# Side-chain requirements of a minibinder against a bacterial HTH HARE-type domain-containing protein

A serine midway along a target helix offered a small polar foothold between alanine and leucine neighbours. The target was a bacterial HTH HARE-type domain-containing protein, and an 88-residue minibinder lay against this helix through its own helices 1, 3 and 4.

Target sequence: MSDDLRDILLSTIEASLDAQLRAVRRMRKQTEPVAKAPRKIRLSHVDMAYDVLQKARIPLHVSDLIARIQSAFGVVVDRESLVSSLSKKIARADRFLRTEPNTFGLRPEAQ

Starting binder sequence: SKEEQFIELIRRLVRDGPRMPPEEFERIMEQVRAAIPDEEEARIAVRFFKALYRLQHASDEDAARAVAEQLEAVRIYTEHMMRRYFLQ

Folding the sequences together gives this model.
């Protein structure tokens, strides 16, 4: 049997194993919790940010806000997603204000 | 030669299979069948490659079934190939 035939036959098995591994990894990601999906008690990331800022009573940089959300709620929050959501609320004058770049606090009437 | 033809067909499947349109894939399967003289070996190989193709193109909904099908097909394919070509 030629070395080329041996090599190509082994490469087909390698392709099968790779495809199976990729598919299993994809299925594992499907079962990871999605922040929008819990059935029992549902707090939005904005609601978690509100709770953290109420307790802090001072404006917090988004990095500190994410760290405190993780500490208090056990949730990993995407920075860009949180900034986008807070920016929408700020544009509507809803509870939040921006005091400095990437630094968020509560409006006086929301405390 | 038939061996060279087979090797080239398999290179195309490994290289291009994940992005291969179904019409091209079916045409290649006919060529694989024709390139393998032994009918049982041809069936085992075609089953393996069809299951692999389905797995590479499976939706999230079908992924578990496609994995199970490829696991069975690769078991048969590997046992046959190893016994015939590698373990003498």
């Amino acid at each position: 049997m030629s070395d080329d035939l041996r090599d190509i036959l082994l490469s087909t098995i390698e392709a099968s194993l790779d495809a199976q591994l990729r598919a299993v990894r994809r299925m594992r990601k499907q079962t990871e919790p999605v922040a929008k999906a819990p059935r029992k008690i549902r707090l939005s990331h904005v609601d978690m940010a509100y709770d953290v800022l109420q307790k802090a009573r001072i404006p917090l940089h988004v990095s500190d806000l994410i760290a405190r959300i993780q500490s208090a709620f056990g949730v990993v929050v995407d920075r860009e997603s949180l900034v986008s959501s807070l920016s929408k609320k700020i544009a509507r004058a809803d509870r939040f204000l921006r005091t400095e770049p990437n630094t968020f606090g509560l409006r006086p009437e929301a405390q | 030669s038939k061996e060279e033809q087979f090797i080239e067909l398999i290179r195309r499947l490994v290289r291009d299979g994940p992005r291969m349109p179904p019409e091209e894939f079916e045409r290649i399967m006919e060529q694989v069948r024709a390139a393998i003289p032994d009918e049982e070996e041809a069936r085992i190989a075609v089953r393996f490659f069809k299951a692999l193709y389905r797995l590479q193109h499976a939706s999230d909904e079908d992924a578990a079934r496609a994995v199970a099908e490829q696991l069975e097909a690769v078991r048969i394919y590997t046992e046959h190939m190893m016994r015939r070509y590698f373990l003498q």

All structures and binding effects were computed rather than measured. Each round was built on the running best, initially the starting binder, and compared with it.

## Helices 3 and 4 along the target

In round 1, Ala63Trp/Tyr77Ser was predicted to weaken binding greatly if introduced into the binder. On helix 4, Ala63 had rested against target Met27, while Tyr77 had hydrogen-bonded to target Thr12 and covered Ile13. The variant could not be placed reliably. Crowding by tryptophan and loss of the tyrosine ring were both plausible causes, and neither mutation was kept.

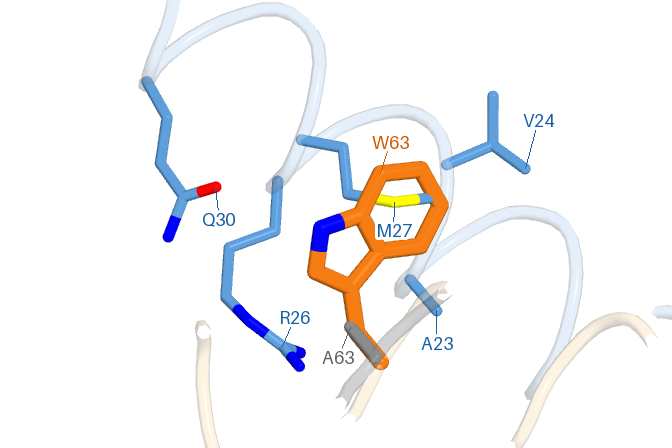
Ala63Trp overlaid on the earlier pose, with the old side chain gray, the new one orange, and target Ala23, Val24, Arg26, Met27 and Gln30 blue. These views use one predicted model apiece and draw its polar contacts as dashes; a bond that most other predictions lack is treated as absent in the text.

Round 2 examined Phe86Ile, and the result was predicted parity with the running best. Near the end of helix 4, Phe86 had touched target Met1, Arg6 and Leu10. Isoleucine made no lasting contact, and binder Tyr85 lost target Met1, suggesting that this peripheral packing contributed little. Phe86 was retained.

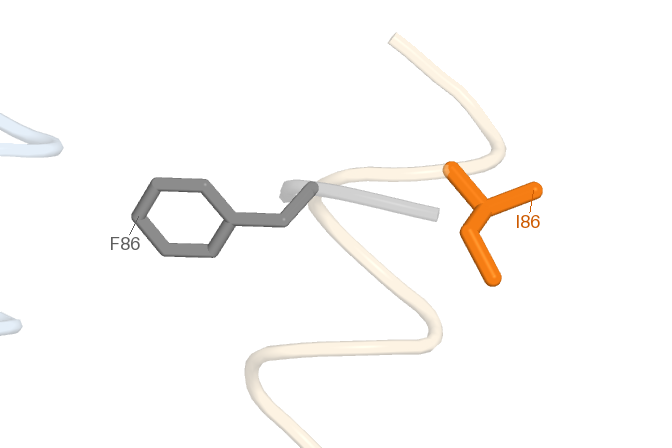
Phe86Ile, with the old binder overlaid on the new pose and no target residue near enough to draw.

The computed verdict on Leu52Ile/Tyr77Arg in round 3 was greatly reduced binding. Leu52, on helix 3, had lain against target Ala15 and Ser16, and binder Tyr77 against target Thr12 and Ile13. No dependable complex emerged. The pair altered a hydrophobic shape and replaced an aromatic ring with a flexible cation, effects this round could not separate, and it was dropped.

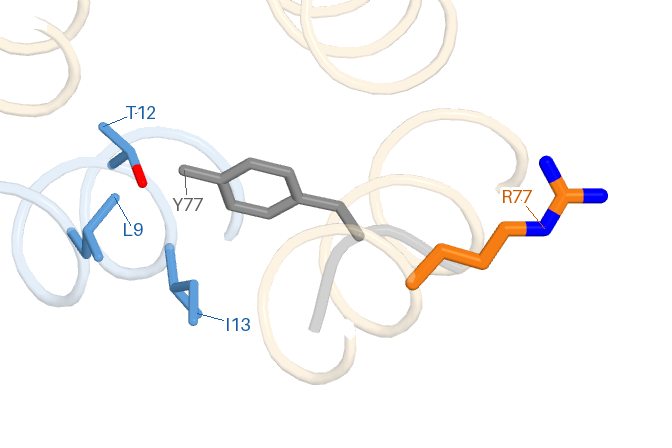
Tyr77Arg overlaid on the earlier pose, beside target Leu9, Thr12 and Ile13.

When Leu52Ile alone was introduced in round 4, predicted binding was again greatly weakened, with no reliable placement. Isoleucine has the volume of leucine but branches closer to the backbone, so the fit at target Ala15 and Ser16, or within binder helix 3, probably depended on shape. Leu52 stayed. Since this mutation sufficed for a large loss, the effect of Tyr77Arg remained unknown.

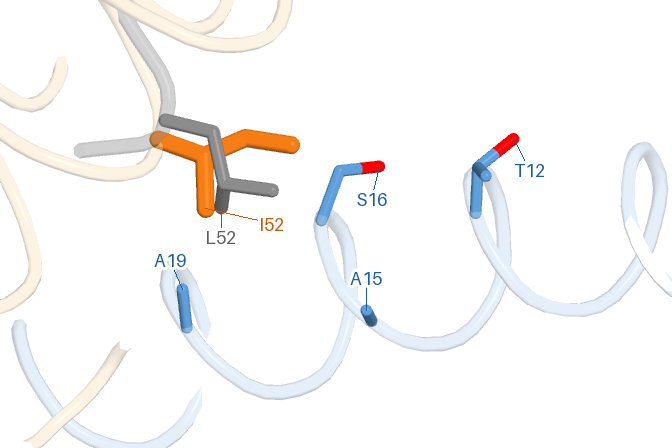
Leu52Ile beside target Thr12, Ala15, Ser16 and Ala19.

## Helix 1 and the middle of the site

In round 5, Ile10Ala appeared highly beneficial to modelled binding. This helix 1 position touched target Ile8 both before and after. Elsewhere, binder Arg11 gained a salt bridge to target Asp4, and binder Val74 came against target Ser16. The smaller side chain may have let the helices settle more favorably around the target. The variant became the running best.

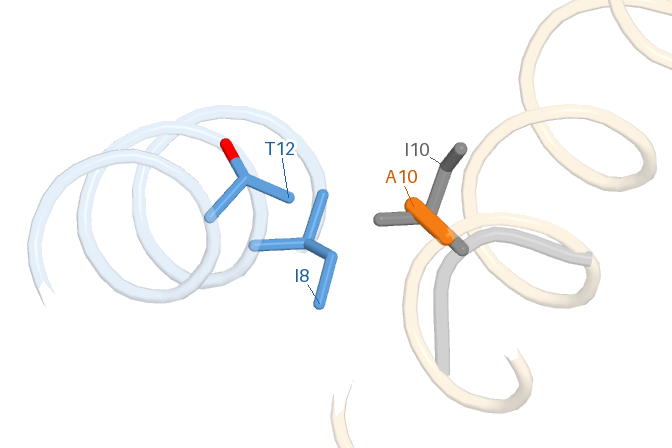
Ile10Ala beside target Ile8 and Thr12.

The change in round 6 was Glu23Ala/Gln70Met, and the predicted hold on the target was much looser. Binder position 23, on helix 2, had no stable target contact in either form. On helix 4, methionine preserved the packing of Gln70 against target Ser16 and Gln20 but lost its hydrogen bond to the serine. Binder Val74 also left that serine, although binder Met82 reached target Leu10 and Ile13. An unpartnered serine hydroxyl could explain the loss, but Glu23Ala may have contributed. Both were discarded.

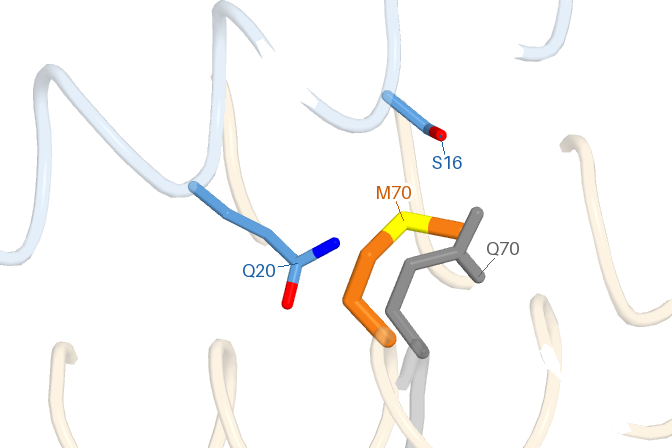
Gln70Met beside target Ser16 and Gln20.

In round 7, introducing Phe6Leu/Phe48His was predicted to weaken binding sharply. Phe6, on helix 1, had covered target Leu5 and Leu9, and Phe48, on helix 3, target Thr12 and Ser16. The variant had no trustworthy bound arrangement and was set aside. Either the smaller leucine or the more polar histidine could have disrupted hydrophobic packing.

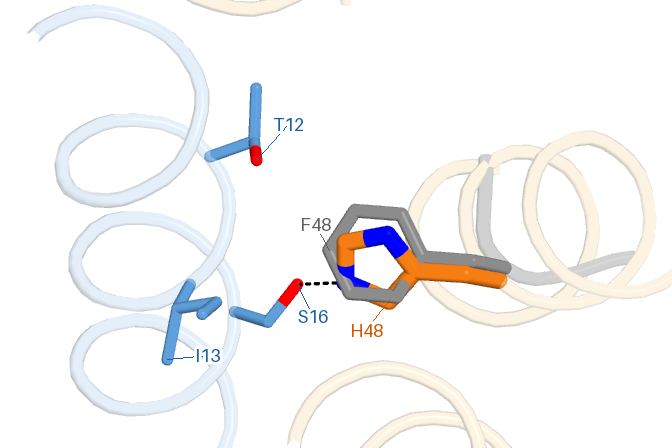
Phe48His beside target Thr12, Ile13 and Ser16.

Round 8 examined Gln70Ser/Tyr77Gln, and the result was a large predicted loss. Ser70 still touched target Gln20 but made no hydrogen bond to target Ser16. Gln77 gave up the tyrosine's contacts with target Thr12 and Ile13 and only grazed Leu9. The Arg11 salt bridge and the packing of binder Val74 and Thr78 also disappeared, while binder Phe48 gained target Ile13. Shortening both helix 4 side chains probably undermined the middle of the interface, and neither mutation was kept.

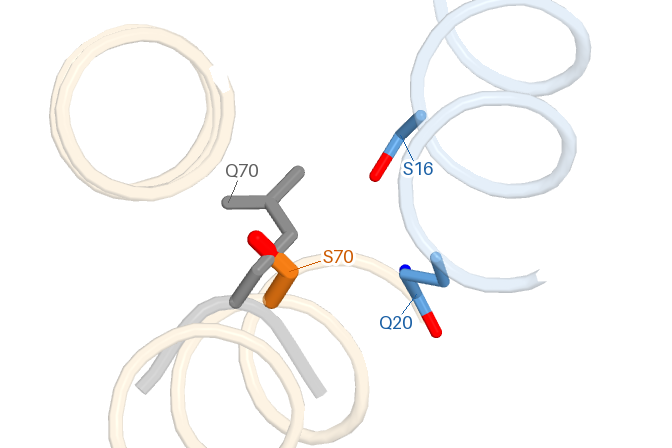
Gln70Ser beside target Ser16 and Gln20.

The computed verdict on Leu55Phe in round 9 was much poorer binding. Leu55, on helix 3, had fitted against target Ala19 and Gln20. The variant could not be positioned with confidence, so it was only an inference that the larger, rigid ring lacked room there. Leucine was retained.

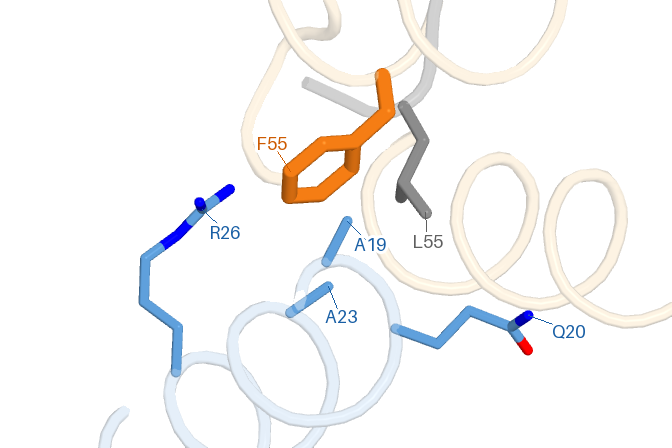
Leu55Phe overlaid on the earlier pose, beside target Ala19, Gln20, Ala23 and Arg26.

## Helix 1 and the first turns of the target

When Glu3Met was introduced in round 10, predicted binding was left essentially unchanged. At the start of helix 1, Glu3 had hydrogen-bonded to target Ser2 and leaned on Leu5. Methionine kept only the leucine contact, suggesting that a hydrogen bond at this edge, where water can compete, was worth little. The mutation was not adopted.

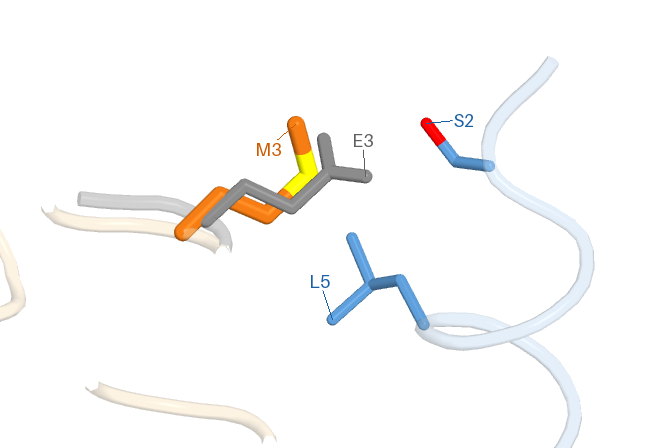
Glu3Met beside target Ser2 and Leu5.

In round 11, Ile7Leu appeared strongly detrimental to modelled binding. Both isomers touched target Asp4, Leu5 and Ile8 from helix 1. However, binder Ala10 lost target Ile8, binder Arg11 lost its salt bridge, and binder Leu52 lost target Ala15. The shape of isoleucine may have set a spacing on which these other contacts relied. Ile7 stayed.

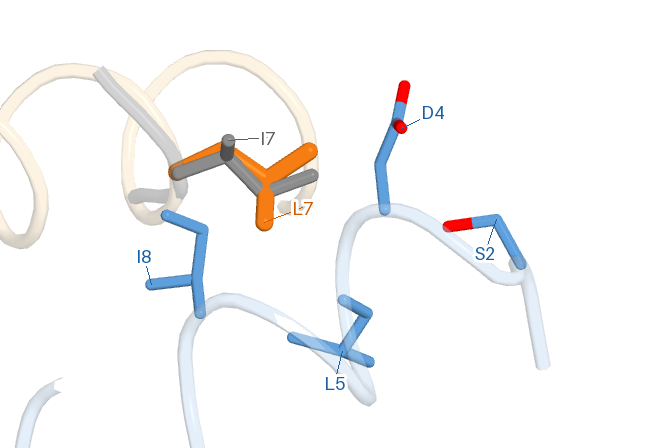
Ile7Leu beside target Ser2, Asp4, Leu5 and Ile8.

Round 12 brought Val14Asn/Gln56Val, and the predicted hold was far looser. Val14, on helix 1, had sat against target Thr12, whereas asparagine only skimmed that region. On helix 3, Gln56 had brushed target Ala19, and valine made no persistent contact. Binder Ile7, Leu52 and Gln70 each lost some packing, despite a new backbone hydrogen bond between binder Val67 and target Gln20 and contact between binder Phe86 and target Met1. A polar amide may have suited position 14 poorly, but its effect was not isolated. The pair was dropped.

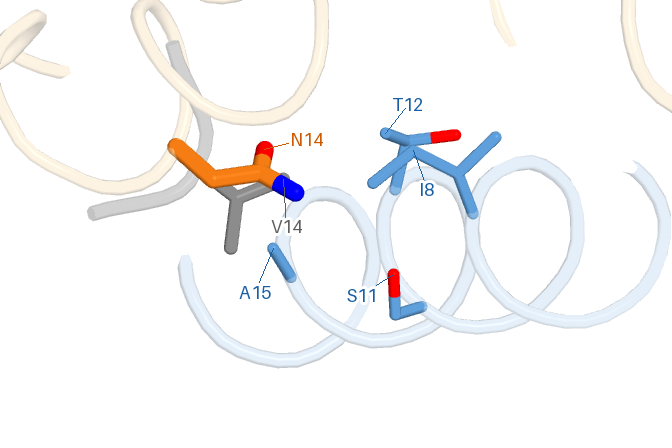
Val14Asn beside target Ile8, Ser11, Thr12 and Ala15.

## The face of helix 4 and the ends of the site

In round 13, introducing Val67Leu/Val74His was predicted to improve binding. On helix 4, Val67 had scarcely reached target Gln20 and Ala23, whereas leucine rested against the glutamine. His74 replaced valine's simple contact with target Ser16 by a hydrogen bond and also lay against target Leu17. Binder Gln70 traded packing on the serine for a hydrogen bond to target Gln20, binder Leu55 reached target Ala23, and binder Ala58 gained a backbone hydrogen bond to target Arg26. Longer reach and an added polar partner could both have helped. The pair was carried forward into the running best.

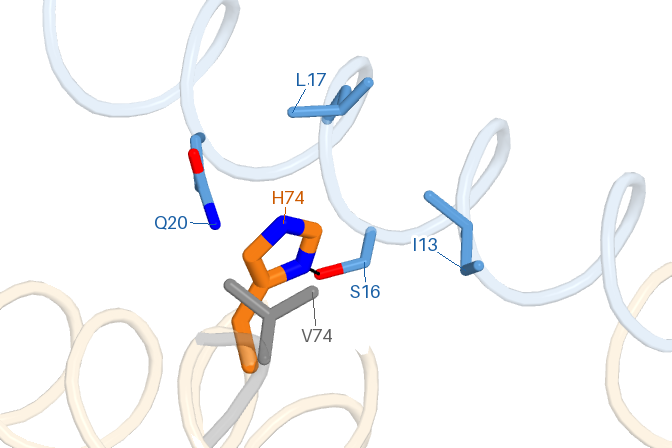
Val74His beside target Ile13, Ser16, Leu17 and Gln20.

Round 14 examined Thr78Val, and the result was computed parity. These similarly shaped side chains both met target Ile13 from helix 4, so the threonine hydroxyl seemed unimportant against that nonpolar partner. Thr78 was retained.

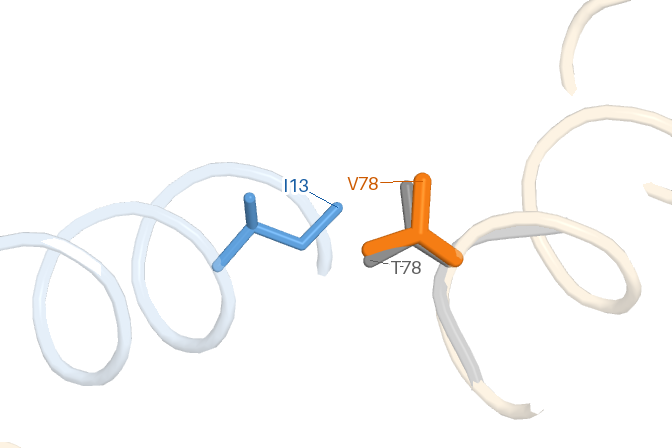
Thr78Val beside target Ile13, with the old binder overlaid on the new pose.

The predicted verdict on Ile7Arg/Leu67Pro in round 15 was reduced binding. Arg7 still touched target Asp4, Leu5 and Ile8, while Pro67 exchanged leucine's packing for a backbone hydrogen bond to target Gln20. Binder Leu55 and Ala63 lost target Ala23 and Met27, respectively. Proline may have distorted helix 4, and arginine may have mimicked isoleucine poorly. Neither was kept.

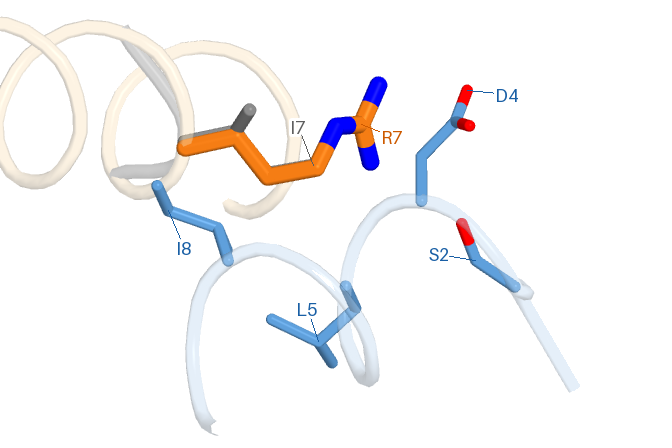
Ile7Arg beside target Ser2, Asp4, Leu5 and Ile8, with the old binder overlaid on the new pose.

When Leu71Ile was introduced in round 16, modelled binding stayed about the same. Either isomer contacted target Gln20 from helix 4, so branching seemed to matter less here than at binder positions 7 and 52. The running best kept leucine.

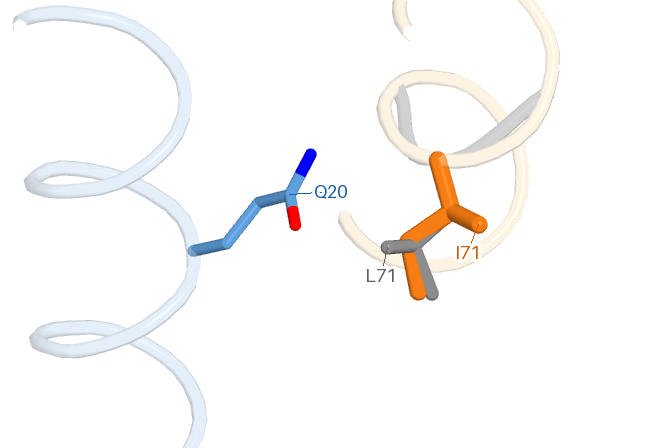
Leu71Ile beside target Gln20.

In round 17, Glu3Asp appeared inconsequential for predicted binding. The shorter acid lost the hydrogen bond to target Ser2 and only brushed Leu5, again suggesting that the tip of helix 1 contributed little. Glu3 remained.

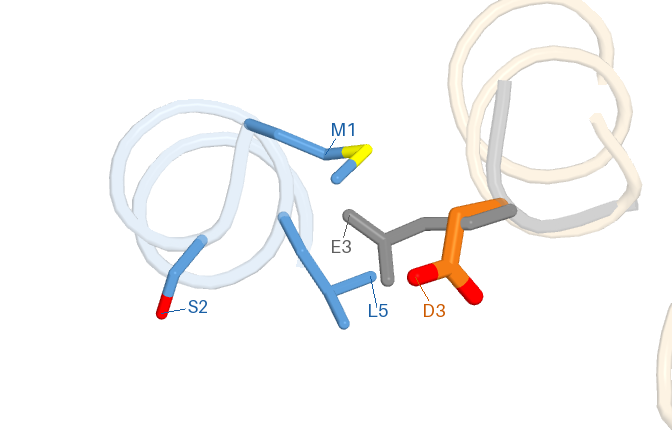
Glu3Asp beside target Met1, Ser2 and Leu5.

The change in round 18 was Glu3Arg/Asp60Pro, and the predicted hold was neither tighter nor looser. Arg3 kept contact with target Leu5 but not Ser2. At the start of helix 4, Asp60 had formed a salt bridge with target Arg26 and a hydrogen bond with Gln30. Proline merely grazed the glutamine, and binder Ala58 lost its backbone hydrogen bond. These outlying polar contacts seemed dispensable, unless the mutations offset each other. The pair was not adopted.

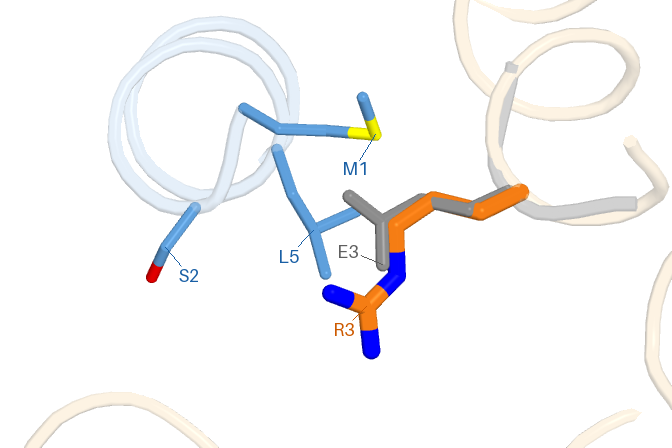
Glu3Arg beside target Met1, Ser2 and Leu5.

In round 19, introducing Gln70Val/Leu71Met was predicted to leave binding about the same. Val70 touched target Gln20 but lost the hydrogen bonds to it and to target Ser16, while Met71 hardly reached the glutamine. Contact with target Met27 passed from binder Ala63 to Ala64, and binder Val14 lost target Ala15. Binder His74, absent in rounds 6 and 8, may have made Gln70 dispensable by partnering the serine. The running best stood.

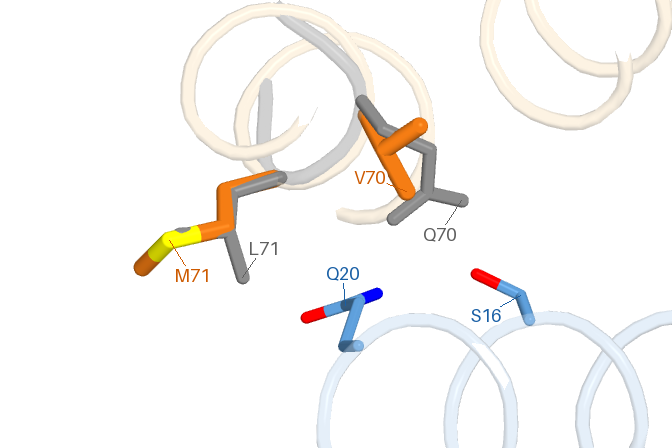
Gln70Val/Leu71Met beside target Ser16 and Gln20, with the old binder overlaid on the new pose.

## The whole interface

The best design of the series carried Ile10Ala/Val67Leu/Val74His. It ranked far above the starting binder in predicted binding, and its interface was modelled with confidence.

Final binder sequence: SKEEQFIELARRLVRDGPRMPPEEFERIMEQVRAAIPDEEEARIAVRFFKALYRLQHASDEDAARALAEQLEAHRIYTEHMMRRYFLQ

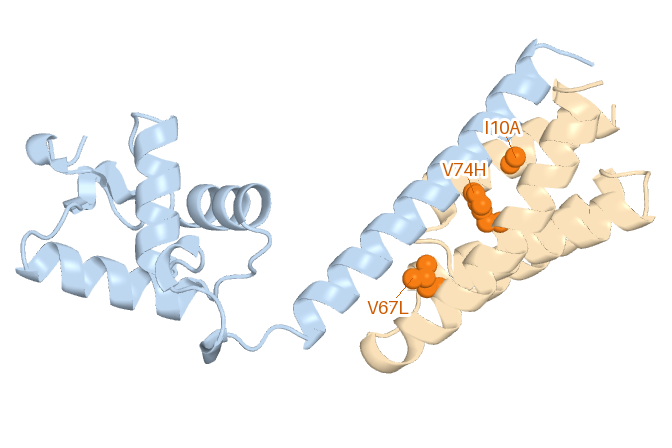
The final complex, with the target pale blue, the binder pale orange and side chains differing from the start as orange spheres.

The predictions favored closely fitted nonpolar side chains along the target helix: binder Ile7 and a small Ala10 at target Ile8, binder Leu52 at target Ser16, and binder Leu55 at target Ala19 and Gln20. They also favored a hydrogen-bond partner for target Ser16 together with packing on target Gln20, as supplied by binder His74 with Leu67. Paired mutations gave less direct support for keeping the binder's aromatic Phe6, Phe48 and Tyr77 and its nonpolar Val14.

Binder positions 3, 60, 71, 78 and 86 tolerated the substitutions tried, as did position 70 in a design containing His74. The predictions argued against exchanging leucine and isoleucine at binder positions 7 and 52, against extra bulk at 10 and 55 and, less certainly, against polar replacements for the central aromatic rings or a proline at 67.